Designing a minibinder against a DUF1801 protein

Our target is a DUF1801 domain-containing protein from Acidobacteriota.

Here is its sequence: MRPTDWTLRPLDDELGEALRAELLAWPGVKSRPMMGCLAFFRKKNFLGAYVNRNLPKEKPEWLNRPDEPTFVWVRLRPDDAARAMHVPWLRKCRLAFAGWVEIPLDSRKMLEEAVRWFGRAYERAAPPARKRAPKRSRKRLCKRPRKRARKKF

And here is the 73-residue minibinder we start from: SDLAEIYRIDRASRKAKTIKEVEIVKRGSERFLRKLEKMKDTESDEENFERMLIILQLRYLIRKAERMLKELQ

The two are predicted to dock like this:
Amino acid sequence: MRPTDWTLRPLDDELGEALRAELLAWPGVKSRPMMGCLAFFRKKNFLGAYVNRNLPKEKPEWLNRPDEPTFVWVRLRPDDAARAMHVPWLRKCRLAFAGWVEIPLDSRKMLEEAVRWFGRAYERAAPPARKRAPKRSRKRLCKRPRKRARKKF
Amino acid sequence: SDLAEIYRIDRASRKAKTIKEVEIVKRGSERFLRKLEKMKDTESDEENFERMLIILQLRYLIRKAERMLKELQ
């Protein structure tokens, strides 16, 4: 029998459900429950995680912060992470991973903020721009400029 | 697997009642933690994130064991 205290239970947090619904609508995004978190990926690349304080009390102590709001971790490029640190309500991830930020999910305004930062994480997780081969030995060479306009969220 | 190992250790921690049992859990947790902390990230973000969560759980279990030993002694 698997310990159910580490499996993400159905969300009963309106803001968490809204976040999940938004992110899962993005191309290539999947979620996986992982030891008290709901982790989000674009294909194989980690975007961030939702950490819901309403999880069962047997969850790890570092996740069970009843006096704190539900929050998310978002993995950002270094330049985006540096920019995020100028925003007063964003914090460095308590786990000290480079480029991760921690965003409280305690209001509709903060949900919109989190979605914007997840948008940056999504861009970070995009496939690399297609390179033109500097020495194409095949004749059908794709010389077209790499132009990829990304839609804003 | 590493996930199976942390499940086994967590179960042992929940069942431990004697000083000896708690000490066994603590030492087992410490050994597994050292093993995981030496591992480098791989290409799999999912594996890397899973390992991180296991590390956090092991640190919690060690602190819990230390508290229990104080109370039992």

Every structure and outcome you will meet is computed rather than measured.

We begin with phenylalanine in place of Asp10 in the binder's first helix and, in its third, tyrosine in place of Leu53, histidine in place of Leu56 and valine in place of Arg67. For predicted binding to the target, the combination is harmful. Tyr53 hydrogen-bonds to the backbone of target Met35 but gives up the leucine's contacts with Met34 and Trp62, and the binder shifts. Phe10 leaves target Trp6 for other partners, His56 keeps the old neighbours, and Val67 stays clear. We cannot single out a culprit, and we keep the starting design.

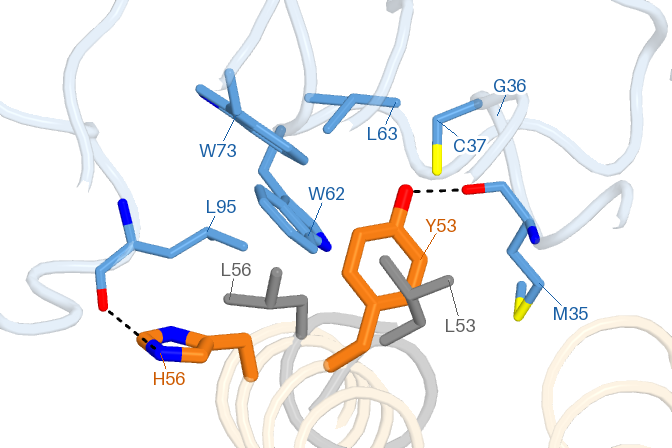
Tyrosine in place of Leu53 and histidine in place of Leu56, with old side chains gray, new ones orange, and target residues, including Met35, Trp62 and Leu95, blue. These views use one predicted model apiece and draw its polar contacts as dashes; only those that persist from model to model count as bonds in the text.

Round two puts phenylalanine in place of Tyr60, in the third helix. The likely effect is that modelled binding gets neither stronger nor weaker. The ring still rests against target Glu61 and now meets Pro60, which suggests the hydroxyl contributes little. Tyr60 stays.

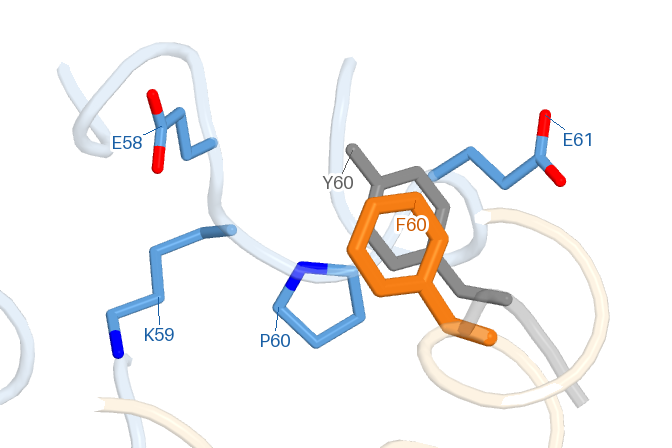
Phenylalanine in place of Tyr60, beside target Pro60 and Glu61.

Round three tries leucine in place of Asp45, early in the same helix. Against the best design so far, the predicted advantage goes to the existing design, by a wide margin. The aspartate lies against target Asn45 and Phe46, hydrogen-bonds to the Phe46 backbone and forms a salt bridge with Arg75. Leucine can make neither polar interaction, which may be why the variant cannot be placed reliably on the target. We discard it.

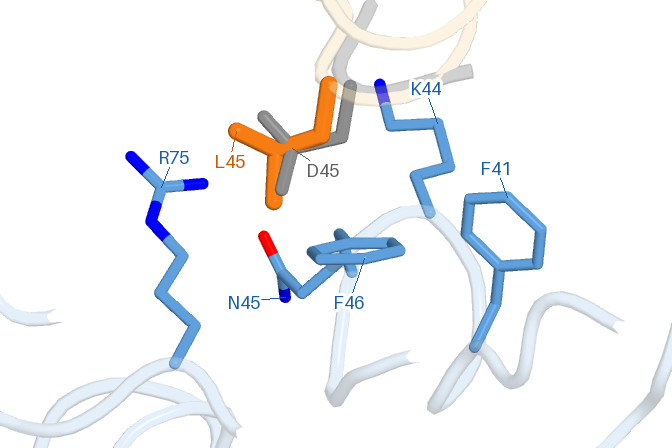
Leucine in place of Asp45, overlaid on the earlier pose, with target Asn45, Phe46 and Arg75.

Next come glutamate in place of Asp45 and, further along that helix, lysine in place of Gln57. Per the model, this pair probably enhances recognition of the target. Glu45 keeps the aspartate's interactions and adds a salt bridge to target Arg124, plausibly through its longer reach. Lys57 stays on target Met35 and trades Trp6 and Pro60 for Trp62. The binder shifts, and its Ile6 and Asp10 also leave Trp6. Either mutation could be responsible, and we carry both forward.

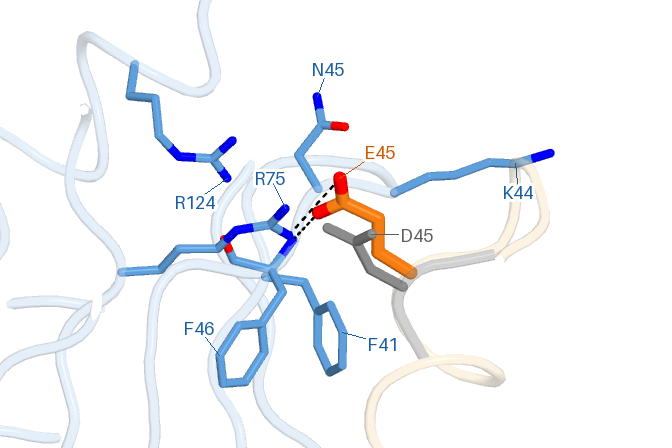
Glutamate in place of Asp45, with target Phe46, Arg75 and Arg124.

In round five we have isoleucine in place of Leu56 and glutamine in place of Lys57. With these mutations, the complex is expected to form less readily. Ile56 keeps target Trp62 and Leu95 and adds Phe97, while Gln57 leaves Met35, meets Pro60 and hydrogen-bonds to Trp62. The binder moves and gains contacts elsewhere, including a salt bridge from its Lys64 to target Glu61. So the contacts do not readily explain the setback. Neither mutation is kept.

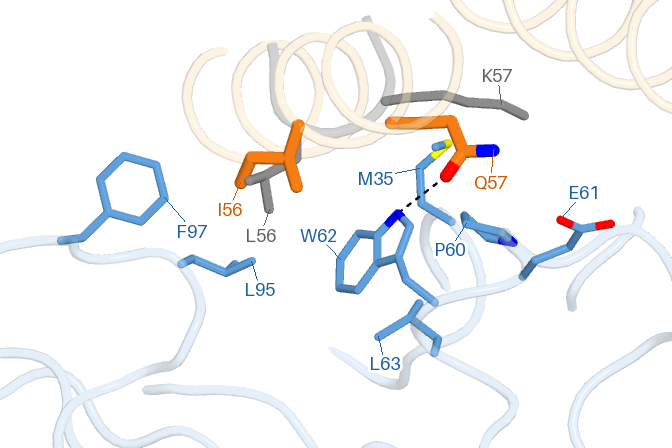
Isoleucine in place of Leu56 and glutamine in place of Lys57, with target Pro60, Trp62, Leu95 and Phe97.

Round six combines leucine in place of Ile9, in the first helix, with alanine in place of Met52, tyrosine in place of Leu56 and asparagine in place of Lys57, in the third. For computed binding, the set is detrimental. Leu9 is off the interface. Ala52 keeps target Leu95 and Phe97 but loses Trp100, Tyr56 adds Arg94, and Asn57 hydrogen-bonds to Trp62 while leaving Met35. The binder's Phe49 also loses target Ala39. Lost nonpolar packing may outweigh the gains, though no mutation is isolated. We drop the set.

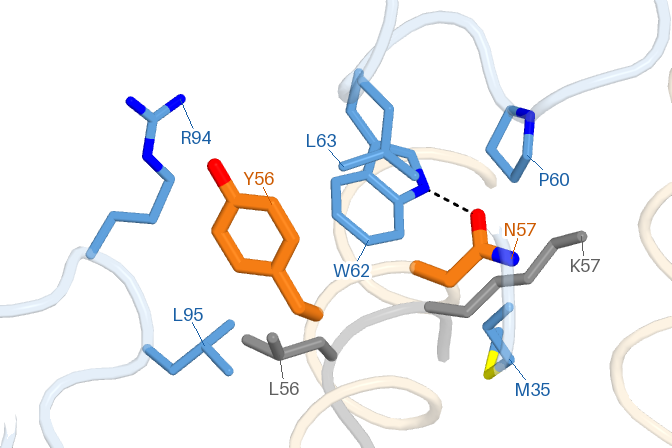
Tyrosine in place of Leu56 and asparagine in place of Lys57, with target Met35, Trp62, Arg94 and Leu95.

Now consider arginine in place of Met52 with aspartate in place of Leu53. The likely effect is that predicted binding gets much weaker. Arg52 has no lasting contact where methionine met target Leu95, Phe97 and Trp100. Asp53 hydrogen-bonds to the backbone of target Met35 but loses Cys37 and Trp62, and the binder shifts. Charges are presumably costly against such an oily surface, and we take neither.

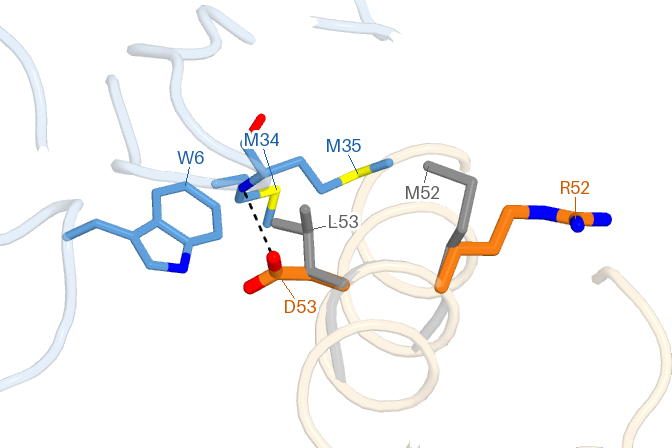
Arginine in place of Met52 and aspartate in place of Leu53, with the old binder overlaid on the new pose near target Trp6, Met34 and Met35.

Round eight brings glutamate in place of Leu53 and tryptophan in place of Tyr60. In predicted binding, the best design so far has a large advantage over this variant. Leu53 had nestled among target Met34, Met35, Cys37 and Trp62, with Tyr60 against Glu61 and Trp62, but now no trustworthy arrangement emerges. Burying an acid is a plausible cause, although the bulkier ring may contribute. Both are set aside.

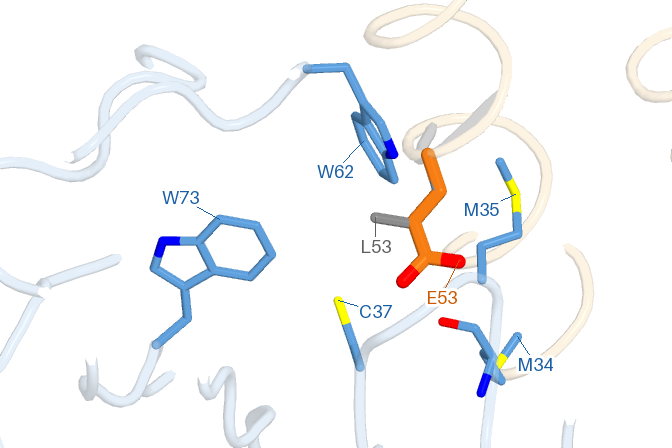
Glutamate in place of Leu53, overlaid on the earlier pose, with target Met34, Met35, Cys37 and Trp62.

Round nine puts leucine in place of Glu45 and aspartate in place of its neighbour Glu46. Per the model, this probably impairs recognition severely, and where the binder would sit becomes uncertain. Leucine cannot keep the salt bridges to target Arg75 and Arg124, echoing round three. Glu46 had paired with target Arg32 and touched Met34 and Phe41, which a shorter acid may struggle to reach. We retain both glutamates.

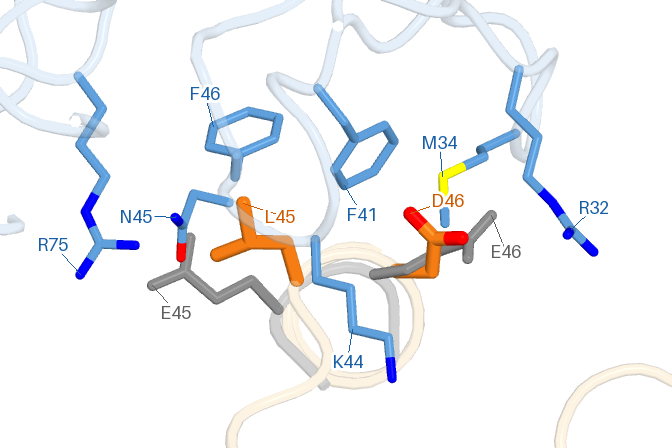
Leucine in place of Glu45 and aspartate in place of Glu46, overlaid on the earlier pose, with target Arg32, Phe41, Phe46 and Arg75.

Round ten has serine in place of Ile6 in the first helix, leucine in place of Phe32 in the second, proline in place of Lys40 in a loop, and phenylalanine in place of Leu56. For predicted binding, the combination is beneficial. Phe56 keeps target Trp62 and Leu95 and extends to Leu63 and Arg94. Ser6 only grazes target Met35, and Leu32 and Pro40 make no lasting contact. A broad nonpolar ring covering these target loops is a tempting explanation, but the other mutations could act through the binder's fold. All four go forward.

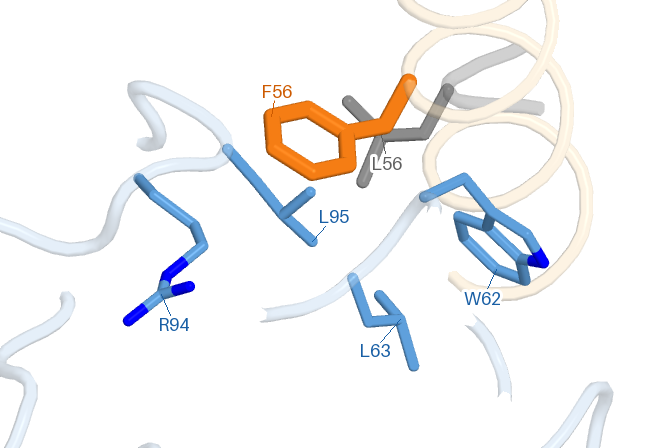
Phenylalanine in place of Leu56, with target Trp62, Leu63, Arg94 and Leu95.

On that design, we try lysine in place of Leu53 and arginine in place of Tyr60. With these mutations, the complex is expected to form far less readily. The binder adopts a different pose. Where leucine touched target Met34, Met35, Cys37, Trp62 and Trp73, Lys53 retains only Met34, and Arg60 keeps Trp62 but loses Glu61. Positive charge at position 53 seems no more welcome than negative, though neither has been tested alone. We leave this pair behind.

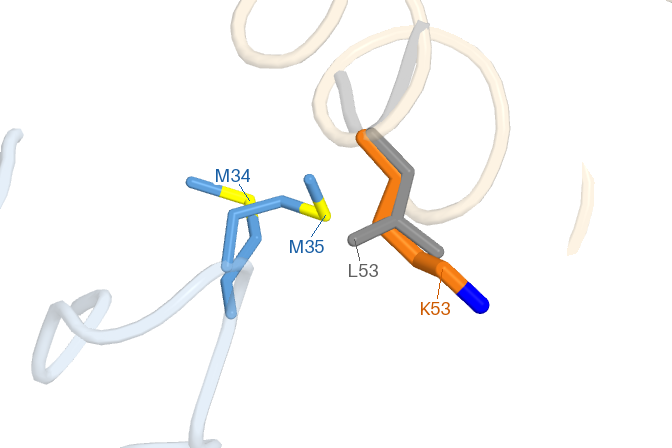
Lysine in place of Leu53, with the old binder overlaid on the new pose near target Met34 and Met35.

Round twelve is methionine in place of Phe49, in the third helix. The likely effect is that modelled binding gets weaker. The ring sits among target Met34, Ala39, Phe46, Ala49, Trp73 and Trp100, all on strands. Methionine loses the alanines, and the binder's Glu50 slips off target Met34. A flexible chain apparently fills this pocket less well than a flat ring, so Phe49 stays.

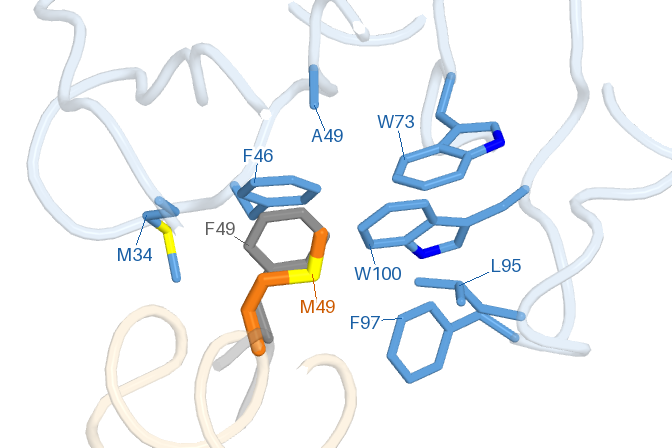
Methionine in place of Phe49, with target Met34, Phe46, Trp73 and Trp100.

Then we put methionine in place of Ile54, on the same helix. Against the best design so far, predicted binding is a tie. Either side chain touches just target Met35, so both seem to supply what that small nonpolar contact needs. We stay with isoleucine.

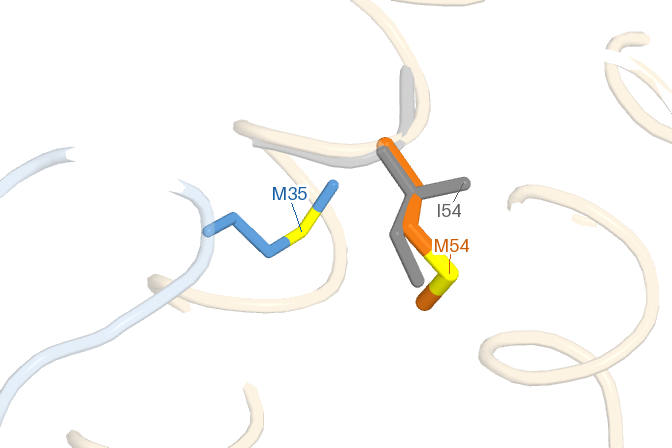
Methionine in place of Ile54, beside target Met35.

Round fourteen pairs tyrosine in place of Leu3, in the first helix, with tyrosine in place of Phe49. Per the model, this probably impairs recognition of the target. Tyr3 touches target Met35 as leucine did. Tyr49 gains target Leu95 but loses Ala49, and the binder's Leu53 comes off target Met34. The hydroxyl may sit poorly in the nonpolar pocket, though we cannot rule out Tyr3. Neither is adopted.

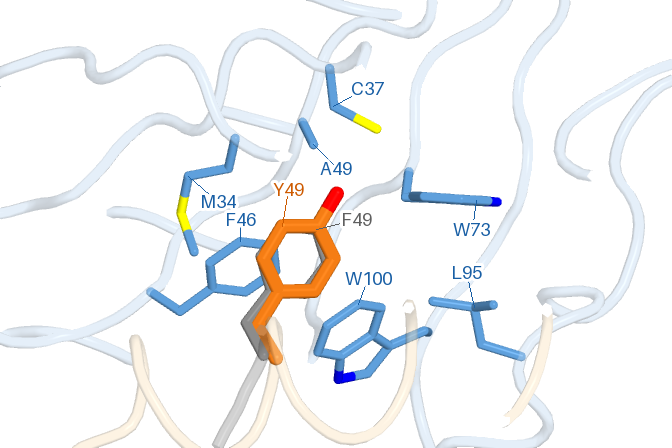
Tyrosine in place of Phe49, with target Met34, Phe46, Ala49, Trp73 and Trp100.

Round fifteen is phenylalanine in place of Leu53. With this mutation, the complex is expected to form far less readily. The leucine's fit between the target's methionines and tryptophans gives way to a binder with no dependable placement. Because the mutation comes alone, we learn that being nonpolar is not enough here: the ring is probably too large or too rigid. We keep leucine.

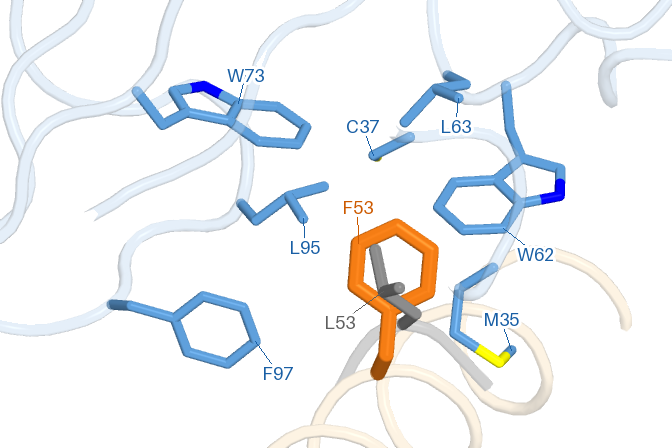
Phenylalanine in place of Leu53, overlaid on the earlier pose, with target Met35, Cys37, Trp62 and Trp73.

Round sixteen is alanine in place of Met52. For computed binding, the mutation is beneficial. By now the methionine touches only target Phe97, and alanine does the same, while the binder's Glu50 loses target Met34. These contacts do not explain the gain. Notice that this mutation belonged to the losing set in round six, so a group's result need not hold for each member in another setting. We keep Ala52.

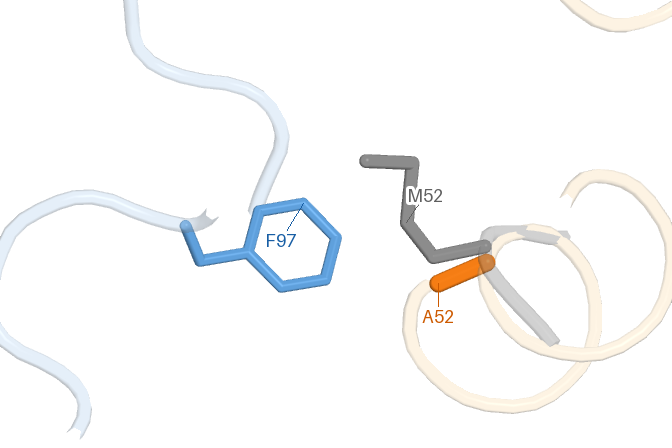
Alanine in place of Met52, beside target Phe97.

That gives us the best design overall, predicted to bind far better than the start and with a confidently modelled interface. It carries Glu45 and Lys57 from round four, Ser6, Leu32, Pro40 and Phe56 from round ten, and Ala52 from round sixteen.

Here is its sequence: SDLAESYRIDRASRKAKTIKEVEIVKRGSERLLRKLEKMPDTESEEENFERALIIFKLRYLIRKAERMLKELQ

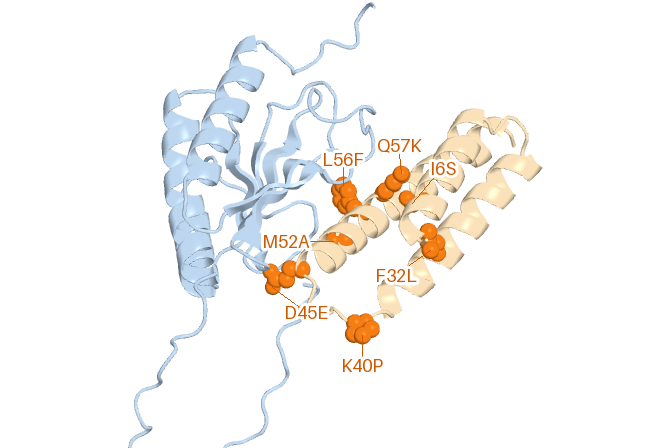
The whole final complex, with the target pale blue, the binder pale orange and side chains that differ from the start as orange spheres.

So what does this target want? The predictions favor an interface carried by the binder's third helix, with a closely fitted nonpolar centre. That means phenylalanine at 49, in the pocket lined by target Phe46, Trp73 and Trp100, and leucine at 53, against target Met34, Met35, Cys37 and Trp62. Beside that centre they favor acids, with glutamate at 45 meeting target Arg75 and the Phe46 backbone, and glutamate at 46 meeting Arg32. The bridge to Arg124 is absent from the final model.

Around these anchors, the predictions favor a small alanine at binder position 52, at least in the final setting. They also favor phenylalanine at 56 and lysine at 57, both against target Trp62, though each arrived with other mutations. Positions 54 and 60 tolerate the conservative swaps we tried. What the predictions warn against is removing the acid at 45, replacing the plain ring at 49, and putting an aromatic ring or, most likely, a charge at 53.